A binder for this site on a DUF1987 family protein from a Sphingobacteriaceae bacterium has to satisfy several kinds of chemistry at once. Threonines and a serine offer small polar groups, a tyrosine and some aliphatic side chains offer greasy surface, and acids and bases lie around them. Covering the greasy parts pays, but any polar group buried along the way needs a new partner to replace the water it loses.

The target sequence: MENIFIKGTKRTPEISLKLNGFMSINGISIPEDATEFYRATMEWLDKYEKLDPENINLRINFVYINTTSTSMMLRILKKVFAVCSNKDNLKIVWTYETDDSDMFEQGKVLEKLVGHSFEFEQVDSLEDED

The starting binder: DEEEDDDDEFDAEREERRSYRRPEKLREIFEQFDDEDDFRREFQKQMSVVFEMREESDDDDDDGALKQLIQRQMQIQIKVFNEFIVYFRERRQ

Here is the predicted structure of the unmutated complex.
């Protein structure tokens, strides 16, 4: 099996899944069919699990995510948790912008549902000095 | 501007109103849709998913986290829809 890279579009995120455990999901997620869009990611993770990986670093940076995608993201996050054989080496970074309390709270709820602590990183990309 | 006492009361209402972010990002998302009806179809699809999630979570569990996710999604979708309606009305005026 090989690394997978899915190029982002104006309605779907960029996804990078590497065998060395570095993973990222970035952008906007409003796909026409969220189950179909995320299928390749789920199938890749199923294969990756068989390699018994001990270290995973997953970074998530959503500009916007709709409900169908949030449901799929929960499934992906639970899969990543199950796949990582050493939970002490599982790092999930959930990013949010300073004034985006909805994104922050979504991350907190997903953290609780997964049952593993996330790291929350604030991003100041839209801050005006006024 | 004259509503200065809001700063001393409960910031929850202010945070809830600002959680939407009226920034350029929402406008970029709205531009992905051809018209009001196109976005309304997206909104209806997302609310249908919220409803299905509620049907699956009717058991009493101590966690309540899935109920929190459902409530967050419902609130977010309604806020985004309301912002979308304002966006299209302002463009026609």
């Amino acid at each position: 099996m090989e690394n997978i890279f899915i190029k982002g579009t104006k309605r779907t995120p960029e996804i990078s899944l590497k065998l060395n455990g570095f993973m990222s999901i970035n952008g906007i997620s409003i796909p026409e069919d969220a189950t179909e869009f995320y299928r390749a990611t789920m199938e890749w993770l199923d294969k990756y699990e068989k390699l018994d990986p001990e270290n995973i670093n997953l970074r998530i940076n959503f500009v916007y995510i709709n409900t169908t995608s949030t449901s799929m993201m929960l499934r992906i996050l639970k899969k990543v948790f199950a796949v990582c054989s050493n939970k002490d080496n599982l790092k999930i970074v959930w990013t949010y912008e300073t004034d985006d309390s909805d994104m922050f709270e979504q991350g907190k709820v997903l953290e609780k549902l997964v049952g593993h602590s996330f790291e929350f990183e604030q991003v100041d990309s839209l801050e005006d000095e006024d | 501007d004259e509503e200065e006492d809001d700063d001393d009361e409960f910031d929850a209402e202010r945070e809830e109103r600002r959680s939407y972010r009226r920034p350029e990002k929402l406008r970029e998302i709205f531009e992905q849709f051809d018209d009001e009806d196109d976005f309304r179809r997206e909104f209806q699809k997302q609310m249908s998913v919220v409803f299905e999630m509620r049907e699956e979570s009717d058991d009493d569990d101590d966690d309540g986290a899935l109920k929190q996710l459902i409530q967050r999604q419902m609130q977010i979708q309604i806020k985004v829809f309301n912002e979308f309606i304002v966006y299209f009305r302002e463009r026609r005026q």

Nothing here was measured, and every structure and effect is a prediction. The binder met the target with three helices. Each trial made one or more replacements in the best binder so far, called the template, and was compared with it.

The first trial, R72L, was predicted to be beneficial. On the binder's third helix, R72 had formed a salt bridge with the target's D102 and leaned against E105. Leucine gave up the bridge but lay against both E105 and Q106. The carbon portions of polar side chains can be good packing partners, and covering them was probably worth more than this ion pair. The variant became the template.

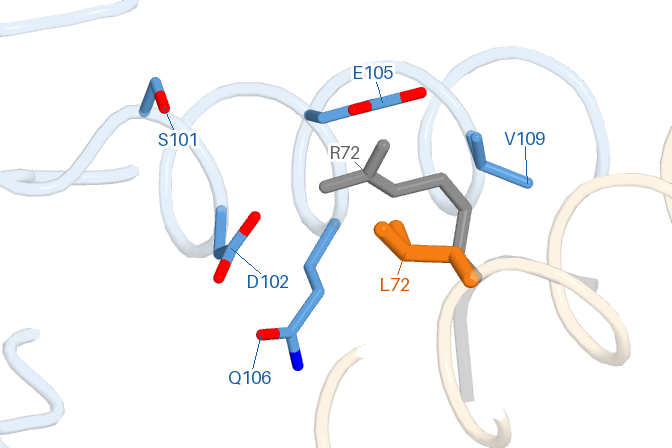
R72L near the target's D102, E105 and Q106, with the old side chain in gray, the new one in orange and target residues in blue. Dashes in these pictures mark polar contacts in a single prediction; a bond that most other predictions lack is treated as absent in the text.

E24D, in the first helix, was predicted to be neutral. Neither acid made a lasting contact with the target, so shortening the side chain had little to disturb. The template kept E24.

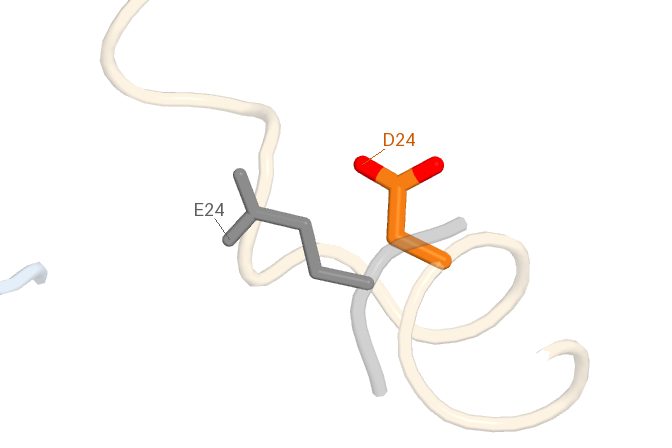
E24D, with no target residue near enough to be drawn.

With V49I/M53T/Q68N/V80I, predicted affinity fell sharply. In the second helix, I49 kept the valine's contact with the target's T68 but lost T67, and T53 lost the methionine's faint touch on T67. In the third, N68 no longer reached the target's V109 or K112, while I80 still met Y64. The whole binder also shifted, so no single replacement could be blamed. All were discarded.

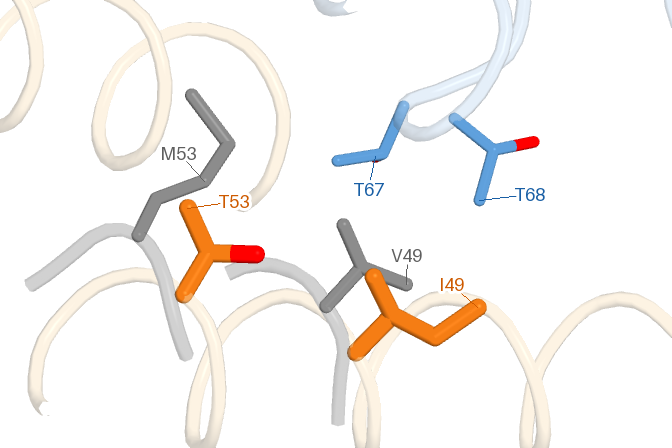
V49I and M53T beside the target's T67 and T68.

L66F left predicted affinity about where it was. This third-helix leucine had only grazed the target's L113, and phenylalanine settled against it. The added hydrophobic contact brought no clear gain, and the template stayed as it was.

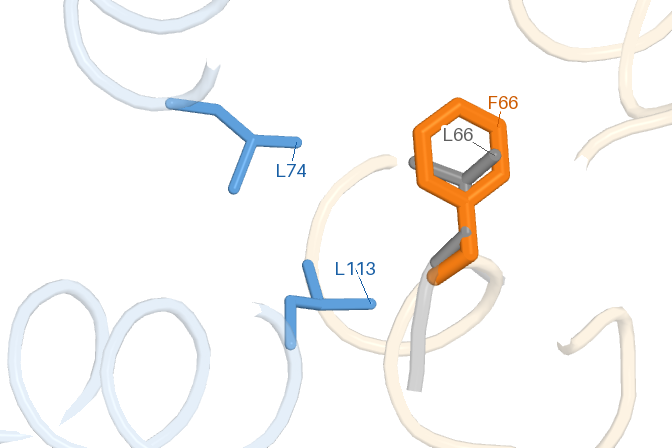
L66F with the target's L74 and L113.

Q46L was expected to hurt badly. From the second helix, Q46 had rested against the target's N66 and T67 and hydrogen-bonded to the backbone of T67 and T68. Leucine, similar in size but unable to form those bonds, merely brushed T67. These residues begin a target helix, where backbone groups lack their usual partners, and the glutamine amide probably supplied one. Q46 was retained.

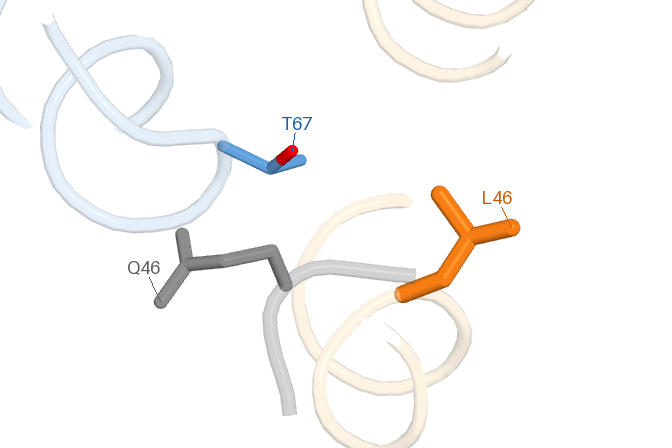
Q46L near the target's T67, with the old binder laid onto the new pose.

V49T/L72A was predicted to be strongly deleterious and was dropped. Threonine, shaped much like valine, still touched the target's T67 and T68, whereas alanine lost the leucine's hold on E105 and Q106. That loss was the more visible cause, although a more polar residue at binder position 49 may have cost something too.

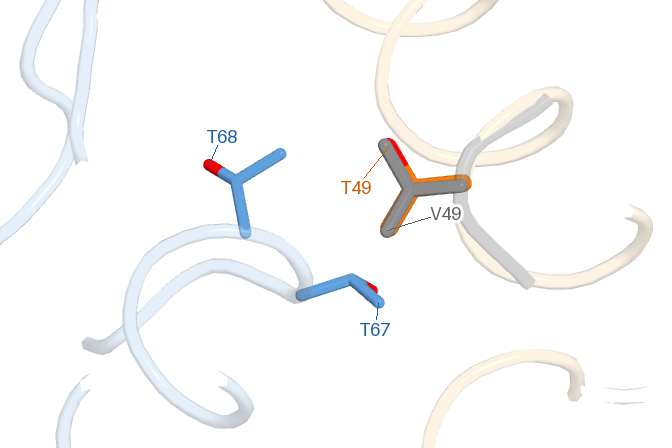
V49T against the target's T67 and T68.

Predicted affinity also fell with L72N. Asparagine formed a hydrogen bond to the target's Q106 but did not preserve the leucine's packing against it and E105. Taken with the arginine and alanine variants, this suggested that the position favored nonpolar bulk over a polar link. The template kept L72.

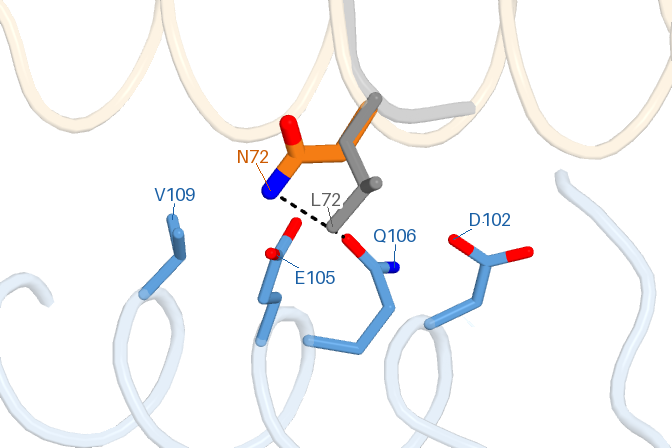
L72N among the target's D102, E105, Q106 and V109.

K25Y/A65S was predicted to be neutral. In the first helix, tyrosine extended the lysine's contact with the target's V63 to include Y64. At the far end of the site, serine sat against the target's K112 and L113 just as alanine had. Neither replacement was kept.

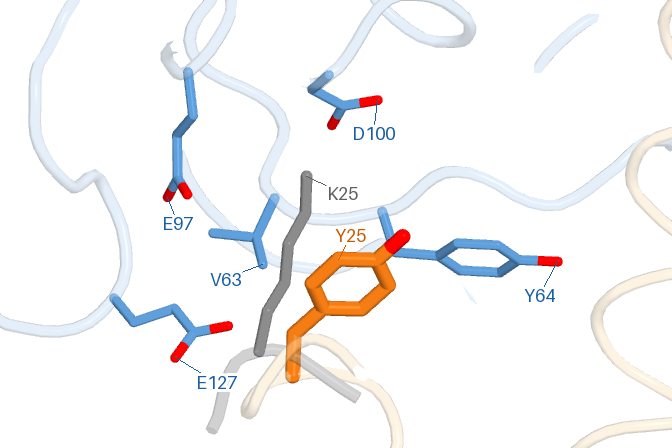
K25Y with the target's V63, Y64, E97 and D100.

E28K was expected neither to help nor to hurt. The first-helix glutamate had only skimmed the target's I28, and lysine found no stable partner. Reversing a charge at the fringe seemed to matter little, and the template was unchanged.

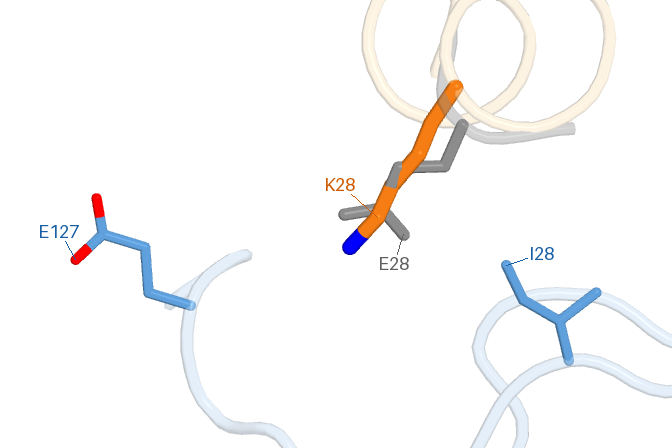
E28K near the target's I28 and E127.

For V49F/Q75R, predicted affinity rose. Phenylalanine retained the contacts with the target's T67 and T68 and reached on to S71, covering more of that helix. On the binder's third helix, Q75 had been idle, but arginine formed salt bridges with the target's D102 and E105. The acidic patch thus gained a positive partner while L72 stayed in place. Either replacement or both could have supplied the gain, and the pair entered the template.

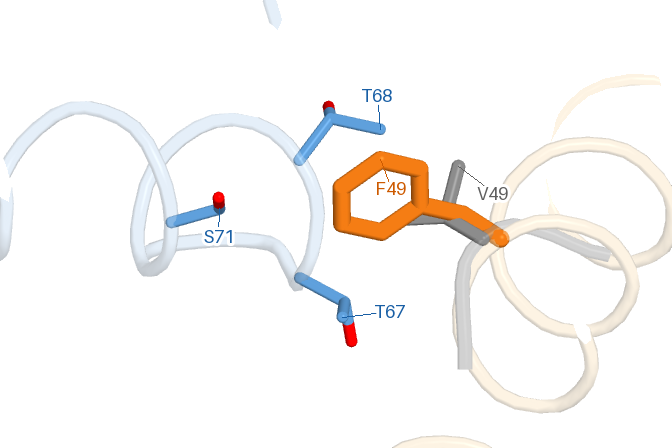
V49F beside the target's T67, T68 and S71.

E28K, tried on this new template, was again predicted to be neutral. Neither side chain engaged the target steadily. The binder's K25 picked up links to the target's D100 and the backbone of V63, without evident benefit, and E28 remained.

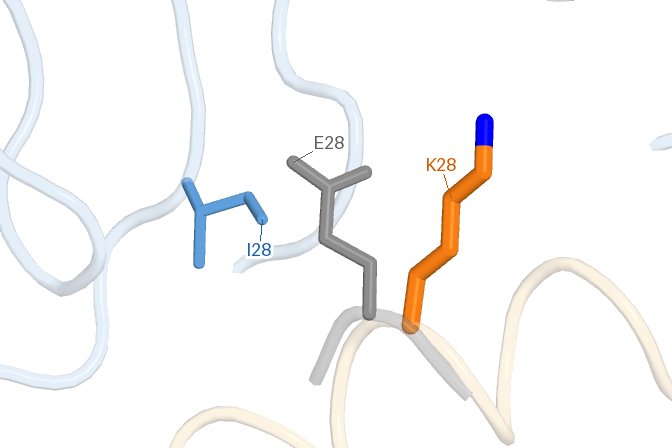
E28K and the target's I28.

K25R/I29V/L66M/Q68E was expected to help. In the first helix, arginine preserved the salt bridge to the target's E97, and valine touched the target's I28 as well as Y64. The binder's L26 also came against Y64. In the third helix, methionine made fuller contact with the target's L113, while glutamate stayed against V109 and added a salt bridge to K112. That charge pairing was a plausible source of the gain, but no replacement was tested alone. The whole set was carried forward.

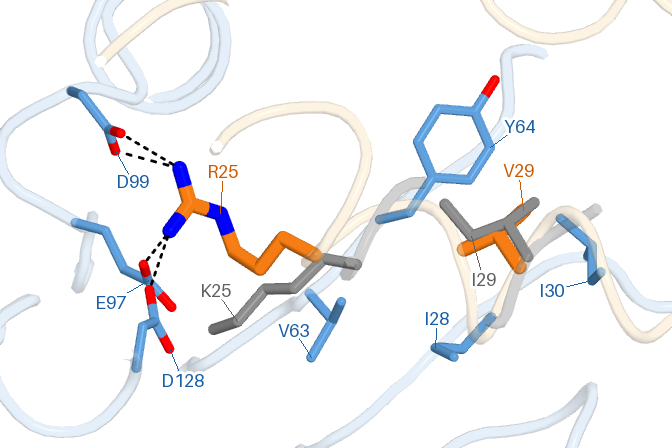
K25R and I29V with the target's I28, V63, Y64 and E97.

R18Y/V29I/Q73P/Q77A sent predicted affinity far down. Binder position 18 stayed out of contact, and I29 met the target's V63 and Y64 in place of I28 and Y64. In the third helix, proline removed the hydrogen bonds from Q73 to the target's T67 and Q106, and alanine removed the one from Q77 to Y64. Proline also tends to disrupt a helix. These two replacements were the likeliest culprits, though their effects could not be separated from the rest, and the set was rejected.

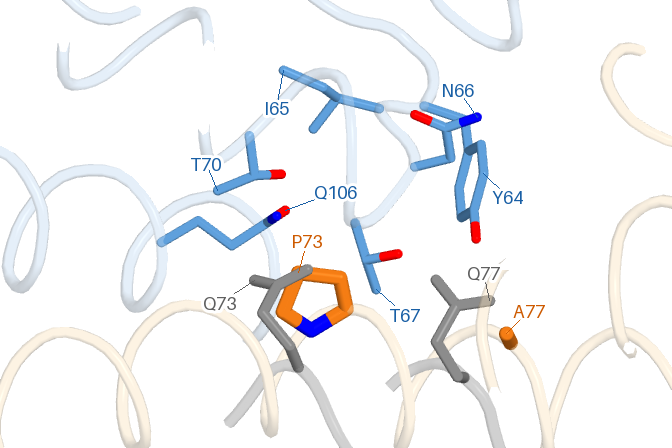
Q73P and Q77A facing the target's Y64, T67, T70 and Q106.

R21Y/E42F was predicted to be deleterious. Binder position 21 had no firm contact before or after. In the second helix, phenylalanine traded the hydrogen bond from E42 to the target's N66 for packing against I30 and N66. The nearby binder residue Q46 also lost its packing with the target's T67 and a hydrogen bond to T68, so the ring may have unsettled this polar cluster. The template was left alone.

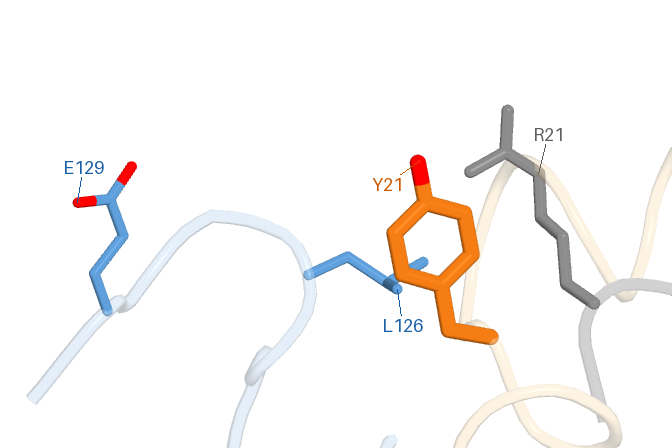
R21Y near the target's L126 and E129.

With E24R/A65V, predicted affinity held roughly steady. Arginine reached the target's L126, and valine touched K112 in addition to L113, while the binder's L26 lost contact with the target's Y64. These mostly peripheral changes gave no net advantage and were not adopted.

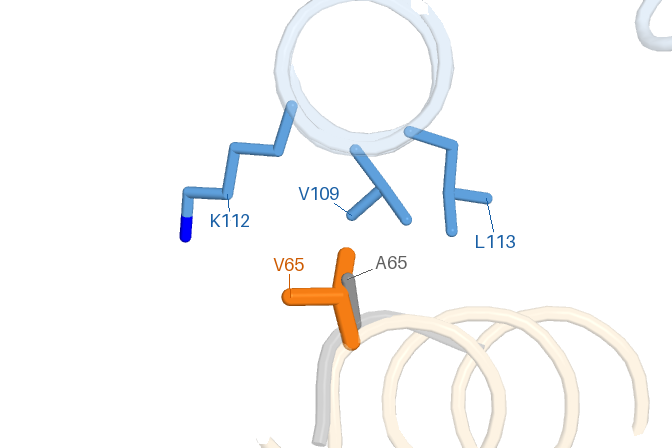
A65V beside the target's V109, K112 and L113.

Q46R was expected to hurt severely. Arginine still touched the target's N66 and formed a hydrogen bond to Y64, but the bonds to T67 and T68 were gone. Since both a nonpolar and a charged replacement had fared poorly, the position appeared to need the particular length and bonding pattern of glutamine. Q46 stayed.

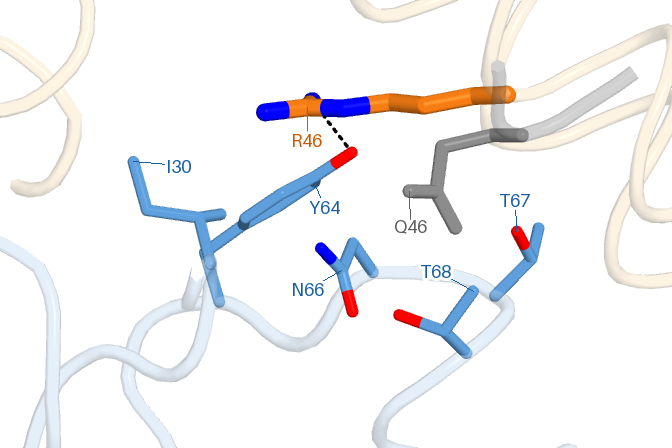
Q46R among the target's Y64, N66, T67 and T68.

F10S/R22K/F33Y/D38E was predicted to be neutral. Binder position 10 remained away from the target, and the loop tyrosine at 33 met the target's I30 as phenylalanine had. K22 lost the arginine's salt bridge to the target's D100, and E38 lost a marginal touch on R11. Those contacts seemed dispensable, at least in this combination, and the template did not change.

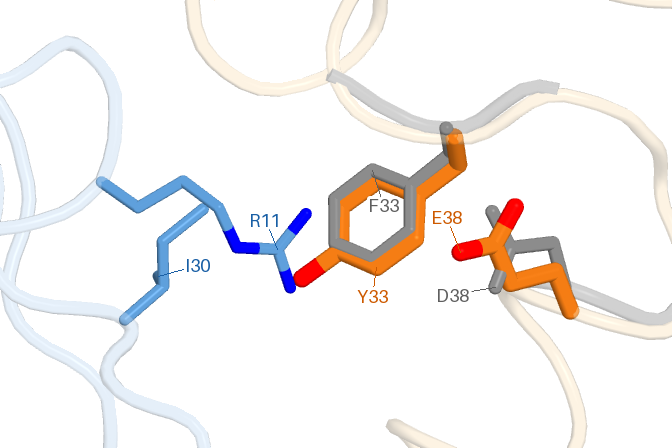
F33Y and D38E with the target's R11 and I30.

The best design overall carried K25R/I29V/V49F/L66M/Q68E/R72L/Q75R. Its predicted affinity was far above that of the starting binder, and its interface was modelled with confidence.

Its sequence: DEEEDDDDEFDAEREERRSYRRPERLREVFEQFDDEDDFRREFQKQMSFVFEMREESDDDDDDGAMKELIQLQMRIQIKVFNEFIVYFRERRQ

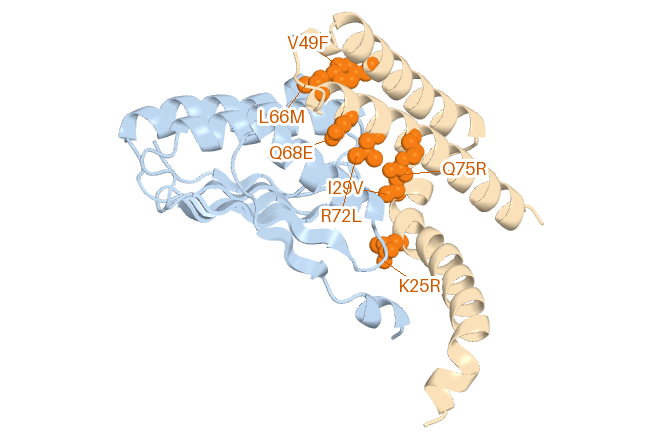
The final complex, with the target in pale blue, the binder in pale orange and side chains that differ from the start as orange spheres.

The predictions favor a binder that meets the target's stretch from Y64 to T68 with well-placed polar groups. The clearest requirement was glutamine at binder position 46, bonded to the backbone of the target's T67 and T68. The binder's E42, Q73 and Q77 completed that network, although they were tested only alongside other replacements. The other individually supported choice was leucine at position 72, lying against the target's E105 and Q106.

Around these, with evidence only from combined replacements, the predictions favor an aromatic ring at binder position 49 over the target's T67, T68 and S71, and modest hydrophobic residues at 29 and 66 for the target's Y64 and L113. They also favor matched charges: arginine at binder position 75 for D102 and E105, arginine at 25 for E97, and glutamate at 68 for K112. Binder positions 24, 28 and 65 tolerated the changes tried but offered no evident gain. The moves to avoid are replacing Q46, putting a small or polar residue at 72, placing proline in the third helix, and trading the central hydrogen bonds for bulk.